Single edits to a nanobody against CsgH

The target is CsgH, a curli-like amyloid fiber formation chaperone from Pseudomonas.

Target sequence: MIDLSQLIVAIDTHREGTAVLIRPHIENPTPLTLRYRMAVRQRSSAGTSSISQQGDVQTGTTPAFVRLSIPPEAECQIHLELFQDGVLIKTLDQNCDDTRT

Starting nanobody, numbered sequentially along the chain: EVQLVESGGGLVQPGRSLTLSCAASGFTFSSYIMGWYRQAPGKQRELVAAIYRRYTQYADSVKGRFTISRDNAKNSIYLQMNSLRPEDTALYYCAAARQGRLYDPDYWGQGTQVTVSS

Structure prediction before any mutation:
């Protein structure tokens, strides 16, 4: 029933010093709830770390921001997976700090 | 007070171009999805183009002909409309939506008329 060509999947990010606030959201012409899995990996001279989170994302609302401590000098990447009825339907990879492609 | 003010509409011949502008105020512009919508007589209002950060979306009927752009410094969005056709004739609205509300925007402009005819 989902027309993937009309589904927008976005990752909202906002930096406050060493904190980065992250949340997924979707846009769809009809009401929709998807399960998401999101992994945030960071790498710096001090090492690497990864944090994952799961939840529901739905039209008309957005989840609360997840706040992570990520220094500005760290490389930081987000991997987002969306599922409908247990089936992976969309992935998105994005930098934590900006709108780079 | 939220304001969205469209401009740039007019009467043009088929095949010509037109640029619409929308100036926004009264909200945190960069945090909203901005979009152009249109409604022709006797038809439902439809999304024409939307822009949010790096993400854009277009109606299939305008892909390749229309381009949405955004200037956060001027709190403005634009719609470049090339190769206009008579079926593009409509009242064009600027709208602003919080994330998740692209298809039910929070704020609407008054609209600007675009008429394409020979």
């Amino acid at each position: 029933m989902i027309d993937l060509s009309q589904l927008i999947v976005a990752i909202d990010t906002h930096r406050e010093g060493t904190a980065v606030l992250i949340r997924p959201h979707i846009e769809n012409p009809t009401p929709l709830t998807l399960r998401y899995r999101m992994a945030v990996r960071q790498r710096s001279s001090a090492g690497t770390s990864s944090i994952s989170q799961q939840g529901d994302v739905q039209t008309g609302t957005t989840p609360a921001f997840v706040r992570l401590s990520i220094p500005p000098e760290a490389e930081c990447q987000i991997h987002l997976e969306l599922f409908q009825d247990g089936v992976l339907i969309k992935t998105l990879d994005q930098n934590c700090d900006d709108t780079r492609t | 007070e939220v304001q969205l003010v469209e401009s740039g509409g007019g009467l043009v011949q088929p095949g010509r171009s037109l640029t619409l502008s929308c100036a926004a105020s009264g909200f945190t512009f960069s945090s909203y999805i901005m979009g152009w919508y249109r409604q022709a007589p006797g038809k439902q209002r439809e999304l024409v183009a939307a822009i949010y950060r790096r993400y854009t979306q277009y109606a299939d009927s305008v892909k390749g002909r229309f381009t949405i752009s955004r200037d956060n410094a001027k709190n403005s969005i634009y719609l470049q409309m090339n190769s206009l056709r008579p079926e593009d004739t409509a009242l064009y609205y600027c709208a602003a939506a919080r994330q998740g509300r692209l298809y039910d925007p929070d704020y609407w402009g008054q609209g600007t008329q675009v008429t394409v005819s020979s």

All structures and binding effects described here are computed predictions, not experimental findings.

Q: Trial 1 puts arginine in place of Tyr103, in the binder's CDR3 loop. Which label fits: beneficial, detrimental, or neutral?

A: Detrimental, by prediction. An aromatic ring gives way to a flexible, positively charged chain. Neither version is placed reliably on the target, so no contact explains the result. The starting design remains the template, meaning the best design so far, on which each edit is made.

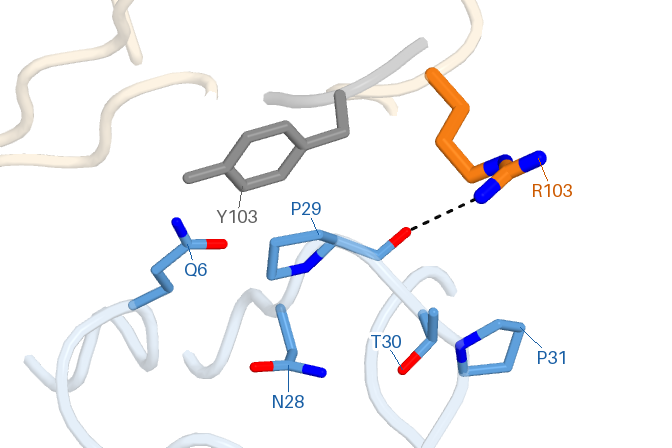
Arginine (orange) in place of binder Tyr103 (gray), with target Gln6, Asn28, Pro29, Thr30 and Pro31 in blue. Each close-up shows one of several predicted models, with close polar atoms joined by dashes; a bond that most other predictions lack is treated as absent in the text.

Q: In trial 2, what consequence does serine in place of Arg101, in CDR3, have for binding to the target?

A: Predicted binding becomes weaker, and the edit is dropped. Serine gives up both the length and the charge of arginine, but with the pose uncertain before and after, it is unclear which loss matters.

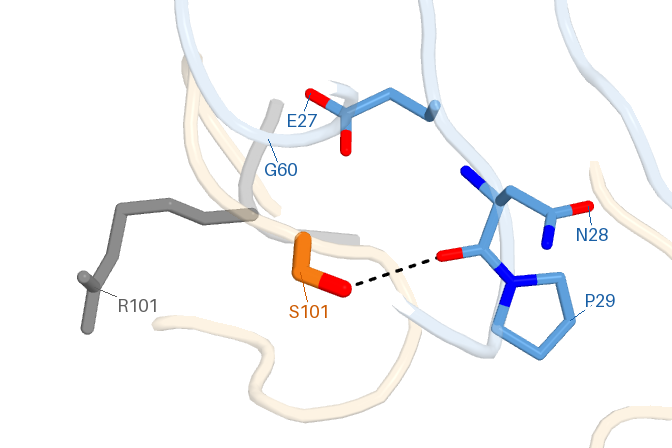
Serine in place of binder Arg101, with target Glu27, Asn28, Pro29 and Gly60.

Q: For trial 3, suppose the binder's CDR3 carried histidine in place of Gln99. What would happen to its binding?

A: It would be expected to weaken, so Gln99 stays. Both side chains can form hydrogen bonds, though histidine's ring is more rigid. Neither complex is modelled dependably enough to tie that difference to a contact.

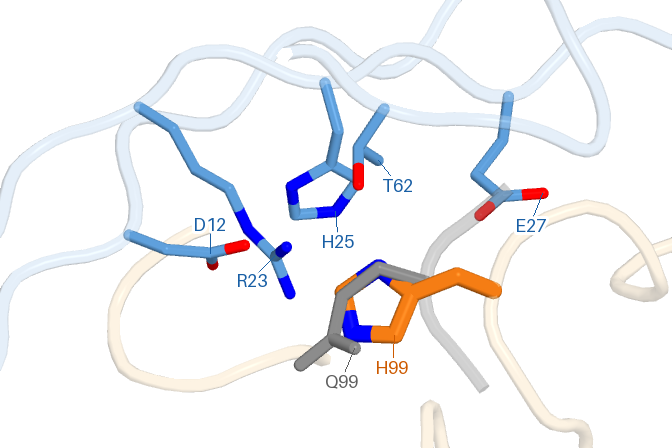
Histidine in place of binder Gln99, with target Asp12, Arg23, His25, Glu27 and Thr62.

Q: Choose one label for trial 4, glycine in place of Leu102 in CDR3: beneficial, detrimental, or neutral.

A: Detrimental, as modelled, and the template is unchanged. Glycine removes a hydrophobic side chain and loosens the backbone. Either could be costly, though neither design has a settled pose to show it.

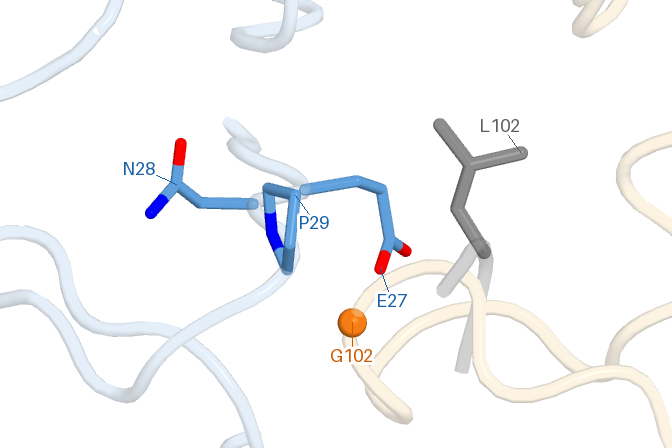
Glycine in place of binder Leu102, with the old binder laid onto the new pose beside target Glu27, Asn28 and Pro29.

Q: What consequence does trial 5, arginine in place of Ile33 in CDR1, have for binding?

A: Computed binding becomes weaker, and the edit is set aside. The position may suit a moderate hydrophobic side chain better than a long, charged one. That is only an inference, since the binder's placement is doubtful in both cases.

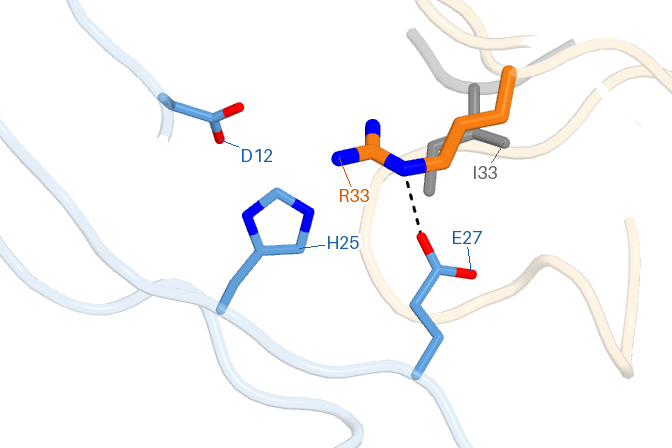
Arginine in place of binder Ile33, with target Asp12, His25 and Glu27.

Q: For trial 6, suppose tyrosine were introduced in place of Leu102 in CDR3. What would happen to binding?

A: The prediction is that it would weaken, so leucine stays. No trustworthy contacts are available for either design. With both glycine and tyrosine faring worse, the position seems to need something more specific than added or reduced bulk.

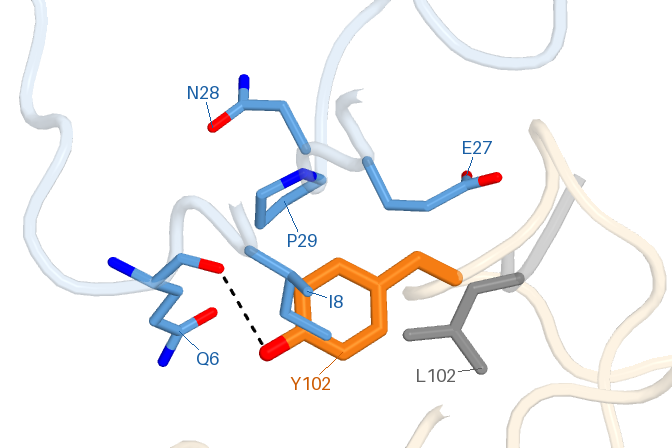
Tyrosine in place of binder Leu102, with target Gln6, Ile8, Glu27, Asn28 and Pro29.

Q: Choose one label for trial 7, asparagine in place of Arg53 in CDR2: beneficial, detrimental, or neutral.

A: Neutral, by prediction, and the template keeps Arg53. A short, uncharged amide replaces a long, positive side chain. Because neither design docks convincingly, the tie says little about what the charge would do in a well-formed interface.

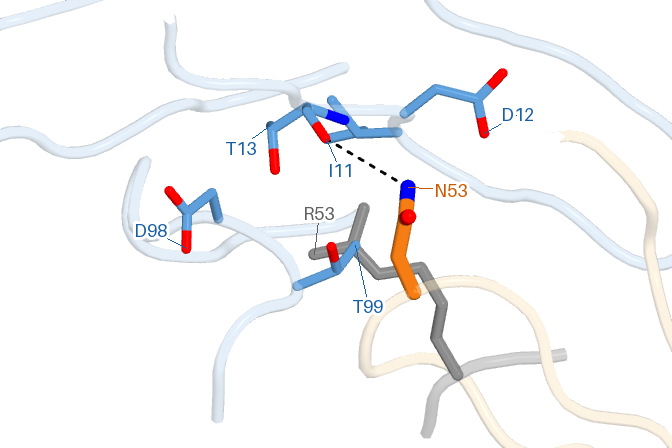
Asparagine in place of binder Arg53, with target Ile11, Asp12, Thr13, Asp98 and Thr99.

Q: In trial 8, what consequence does threonine in place of Leu102, in CDR3, have for binding?

A: Modelled binding becomes weaker, and the edit is dropped. Threonine is shorter and more polar than leucine. Lost hydrophobic surface is a plausible cause, but both poses are too uncertain to confirm it.

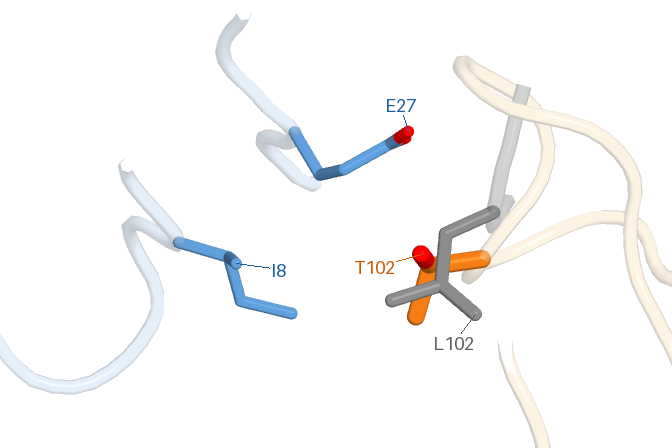
Threonine in place of binder Leu102, with target Ile8 and Glu27.

Q: For trial 9, suppose CDR3 carried lysine in place of Tyr103. What would happen to binding?

A: It would be expected to weaken, so tyrosine stays. Again there is no reliable interface to inspect. Lysine and arginine both fall short here, suggesting that the ring is useful, that positive charge is unwelcome, or both.

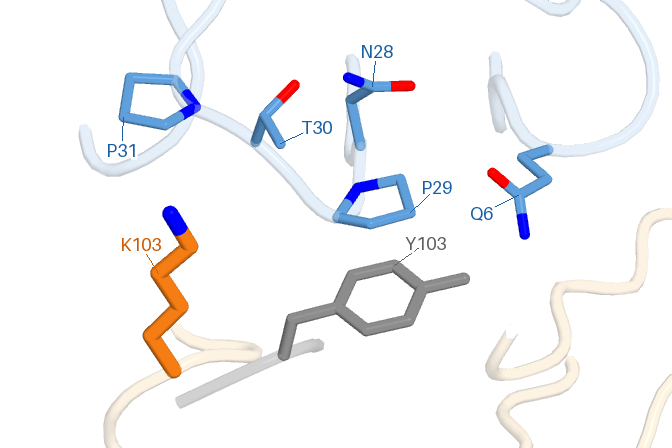
Lysine in place of binder Tyr103, with target Gln6, Asn28, Pro29, Thr30 and Pro31.

Q: Choose one label for trial 10, asparagine in place of Leu102 in CDR3: beneficial, detrimental, or neutral.

A: Detrimental, as computed, and the starting design is still the template. The pose is unresolved either way. Asparagine resembles leucine in shape but is polar, so together with glycine, tyrosine and threonine it points to a preference for a medium-sized hydrophobic side chain.

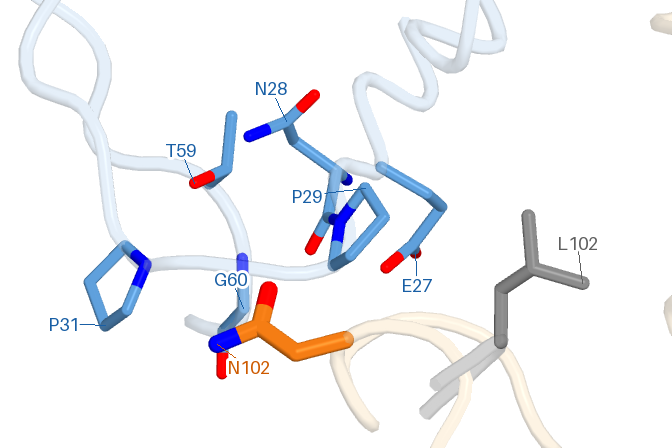
Asparagine in place of binder Leu102, with the old binder laid onto the new pose beside target Glu27, Asn28, Pro29, Pro31, Thr59 and Gly60.

Q: What consequence does trial 11, leucine in place of Ile33 in CDR1, have for binding?

A: Predicted binding becomes stronger, and this variant becomes the template. The binder, previously without a clear placement, now takes a defined pose in which Leu33 rests against target Glu27.

The two side chains have the same atoms, but isoleucine branches at the carbon next to the backbone and leucine one carbon farther out. The gain therefore probably comes from shape. Although glutamate is charged at its tip, its nonpolar stem offers a surface that leucine could lie against.

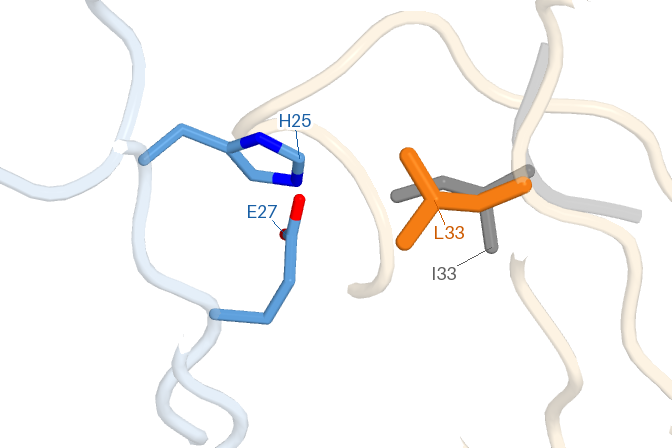
Leucine in place of binder Ile33, with target His25 and Glu27.

Q: For trial 12, suppose serine were introduced in place of Gln57 in CDR2. What would happen to binding?

A: It would be predicted to improve greatly, and Ser57 joins Leu33 in the template. Gln57 hydrogen-bonds to the backbone of target Ser5 and Gln6 and packs against target Gln6 and Ile8. Serine keeps all of this except the bond to Ser5.

Elsewhere, binder framework residue Leu47 gains a hydrogen bond from its backbone to target Gln6 and contact with target Pro29. Binder Arg53 trades a hydrogen bond to the backbone of target Asp98 for a salt bridge with target Asp12. Packing is lost between binder Tyr55 and target Leu92, and between binder Tyr103 and target Asn28. The shorter side chain may let the whole binder settle into a better fit.

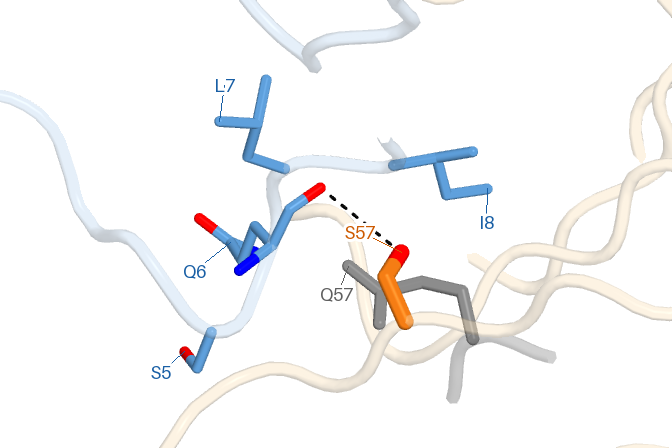
Serine in place of binder Gln57, with target Ser5, Gln6, Leu7 and Ile8.

Q: Choose one label for trial 13, serine in place of Arg54 in CDR2: beneficial, detrimental, or neutral.

A: Beneficial, as modelled, and Ser54 is carried into the template. Arg54 hydrogen-bonds to target Gln94, forms a salt bridge with target Asp98 and lies against target Arg100. Serine exchanges these for a hydrogen bond to the backbone of that Arg100. Binder Leu47 also gains packing with target Gln6, while binder Arg53 comes near the like-charged target Arg23.

Giving up a salt bridge need not hurt, since exposed charges are also well satisfied by water. Here the benefit may come from replacing a contact between two positive side chains with a compact hydrogen bond.

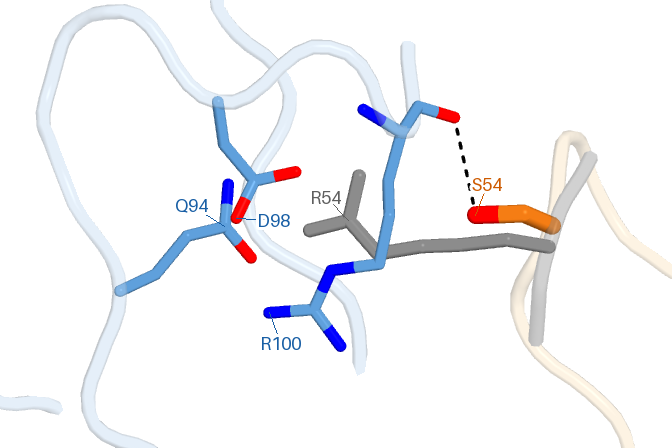
Serine in place of binder Arg54, with target Gln94, Asp98 and Arg100.

Q: In trial 14, what consequence does tyrosine in place of Arg101, in CDR3, have for binding?

A: Computed binding becomes much weaker, and the edit is dropped. In the template, the backbone of Arg101 hydrogen-bonds to target Glu27, whereas the variant cannot be placed reliably at all. Tyrosine has the same backbone, so that contact alone does not explain the loss. Since serine also fares worse, arginine may support the loop's shape or supply favorable charge near the glutamate.

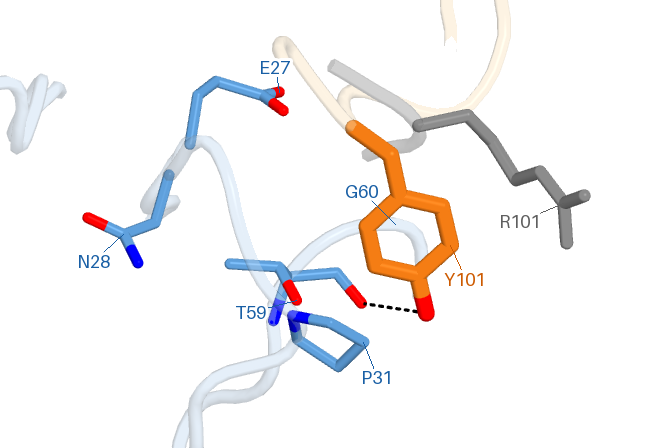
Tyrosine in place of binder Arg101, with target Glu27, Asn28, Pro31, Thr59 and Gly60.

Q: For trial 15, suppose CDR1 carried valine in place of Leu33. What would happen to binding?

A: It would be expected to weaken sharply, so Leu33 stays. Leucine packs against target Glu27, while valine only grazes that residue and target His25. Binder Leu47 also loses its hydrogen bond and packing with target Gln6.

Other shifts do not compensate. Binder Gln99 meets target His25, binder Arg53 is no longer near target Arg23, and binder Lys63 forms a salt bridge with target Asp3, although binder Asp60 approaches that same negative charge. Valine, like isoleucine, branches beside the backbone, supporting the idea that this position needs its bulk farther out.

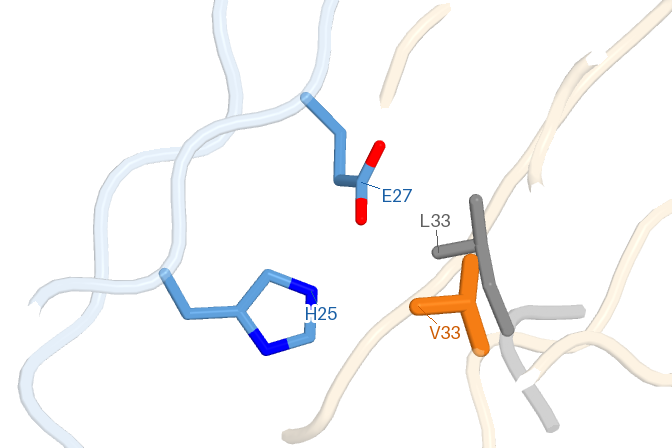
Valine in place of binder Leu33, with target His25 and Glu27.

Q: Choose one label for trial 16, glutamine in place of Arg53 in CDR2: beneficial, detrimental, or neutral.

A: Strongly detrimental, by prediction, and the template is unchanged. Arg53 forms a salt bridge with target Asp12 and rests on target Thr101, despite being near target Arg23. With glutamine, the pose becomes uncertain.

The salt bridge probably outweighs the nearby repulsion. Asparagine at this position is neutral in trial 7, perhaps because that template has no settled interface to lose.

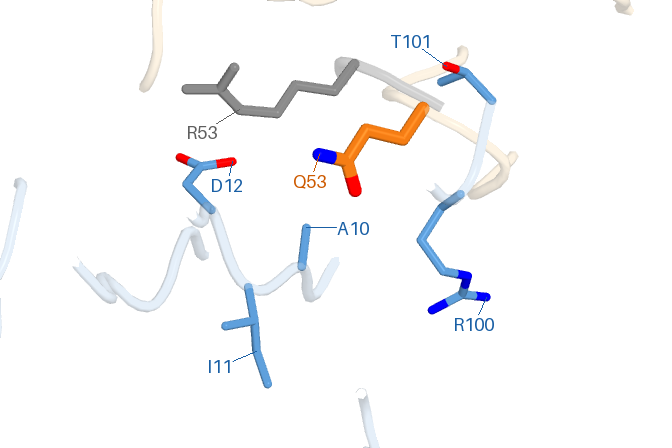
Glutamine in place of binder Arg53, with target Ala10, Ile11, Asp12, Arg100 and Thr101.

Q: What consequence does trial 17, isoleucine in place of Ala50 in CDR2, have for binding?

A: Modelled binding becomes much weaker, and alanine stays. Ala50 only brushes target Ile8, which might seem to invite a larger hydrophobic side chain, yet the isoleucine variant has no dependable placement. Light contact need not mean spare room, and the extra bulk may crowd the target or neighboring binder residues.

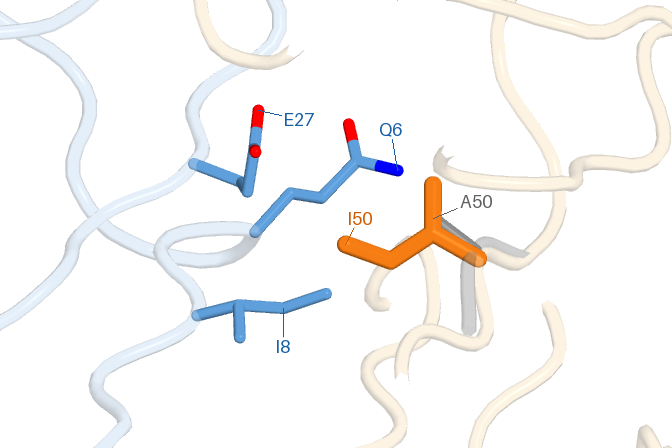
Isoleucine in place of binder Ala50, with the variant laid onto the earlier design's pose beside target Gln6, Ile8 and Glu27.

The best design overall is the template from trial 13, with leucine in place of Ile33, serine in place of Arg54 and serine in place of Gln57. It is predicted to bind far better than the start, through a confidently modelled interface.

Final sequence: EVQLVESGGGLVQPGRSLTLSCAASGFTFSSYLMGWYRQAPGKQRELVAAIYRSYTSYADSVKGRFTISRDNAKNSIYLQMNSLRPEDTALYYCAAARQGRLYDPDYWGQGTQVTVSS

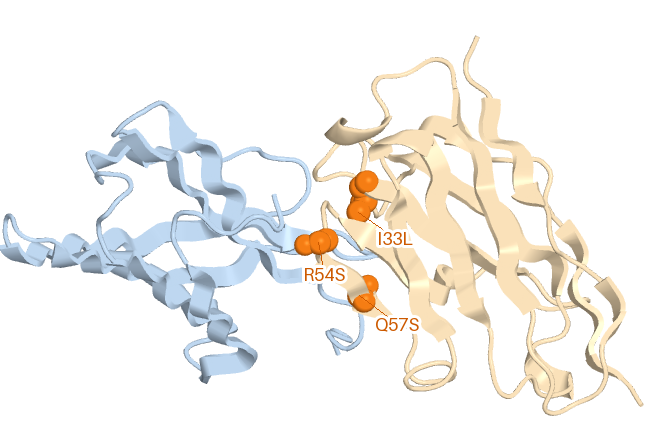
The whole final complex, with the target pale blue, the binder pale orange and the changed side chains Leu33, Ser54 and Ser57 as orange spheres.

The predictions favor a binder whose CDR2 lays aromatic side chains across the target's strands. Binder Tyr52 covers target Ile8, Ala10, Asp12, His25 and Glu27 and hydrogen-bonds to Asp12. Binder Tyr55 lies against target Ile8, Ala10 and Arg100 and hydrogen-bonds to target Gln94 and the Ile11 backbone. Neither tyrosine is varied, so their importance is inferred from contacts, as is that of framework Leu47 against target Gln6 and Pro29.

In CDR3, the backbones of binder Gly100, Arg101 and Leu102 hydrogen-bond to target Glu27, while binder Gly100 and Tyr103 pair with the backbones of target Gly60 and Asn28, respectively. Binder Leu102 and Tyr103 cover the proline-containing target loop around Pro29. The favored side chains are arginine at 101, leucine at 102 and tyrosine at 103, with glutamine over histidine at 99, although only 101 is also tested in a well-defined pose.

Elsewhere in the binder, the predictions favor leucine at 33 to reach target Glu27, a positive charge at 53 for target Asp12, small hydrogen-bonding side chains at 54 and 57 to meet the target backbone, and a small residue at 50. They argue against charge or branching beside the backbone at 33, added bulk at 50, loss of the charge at 53, and the longer arginine and glutamine at 54 and 57.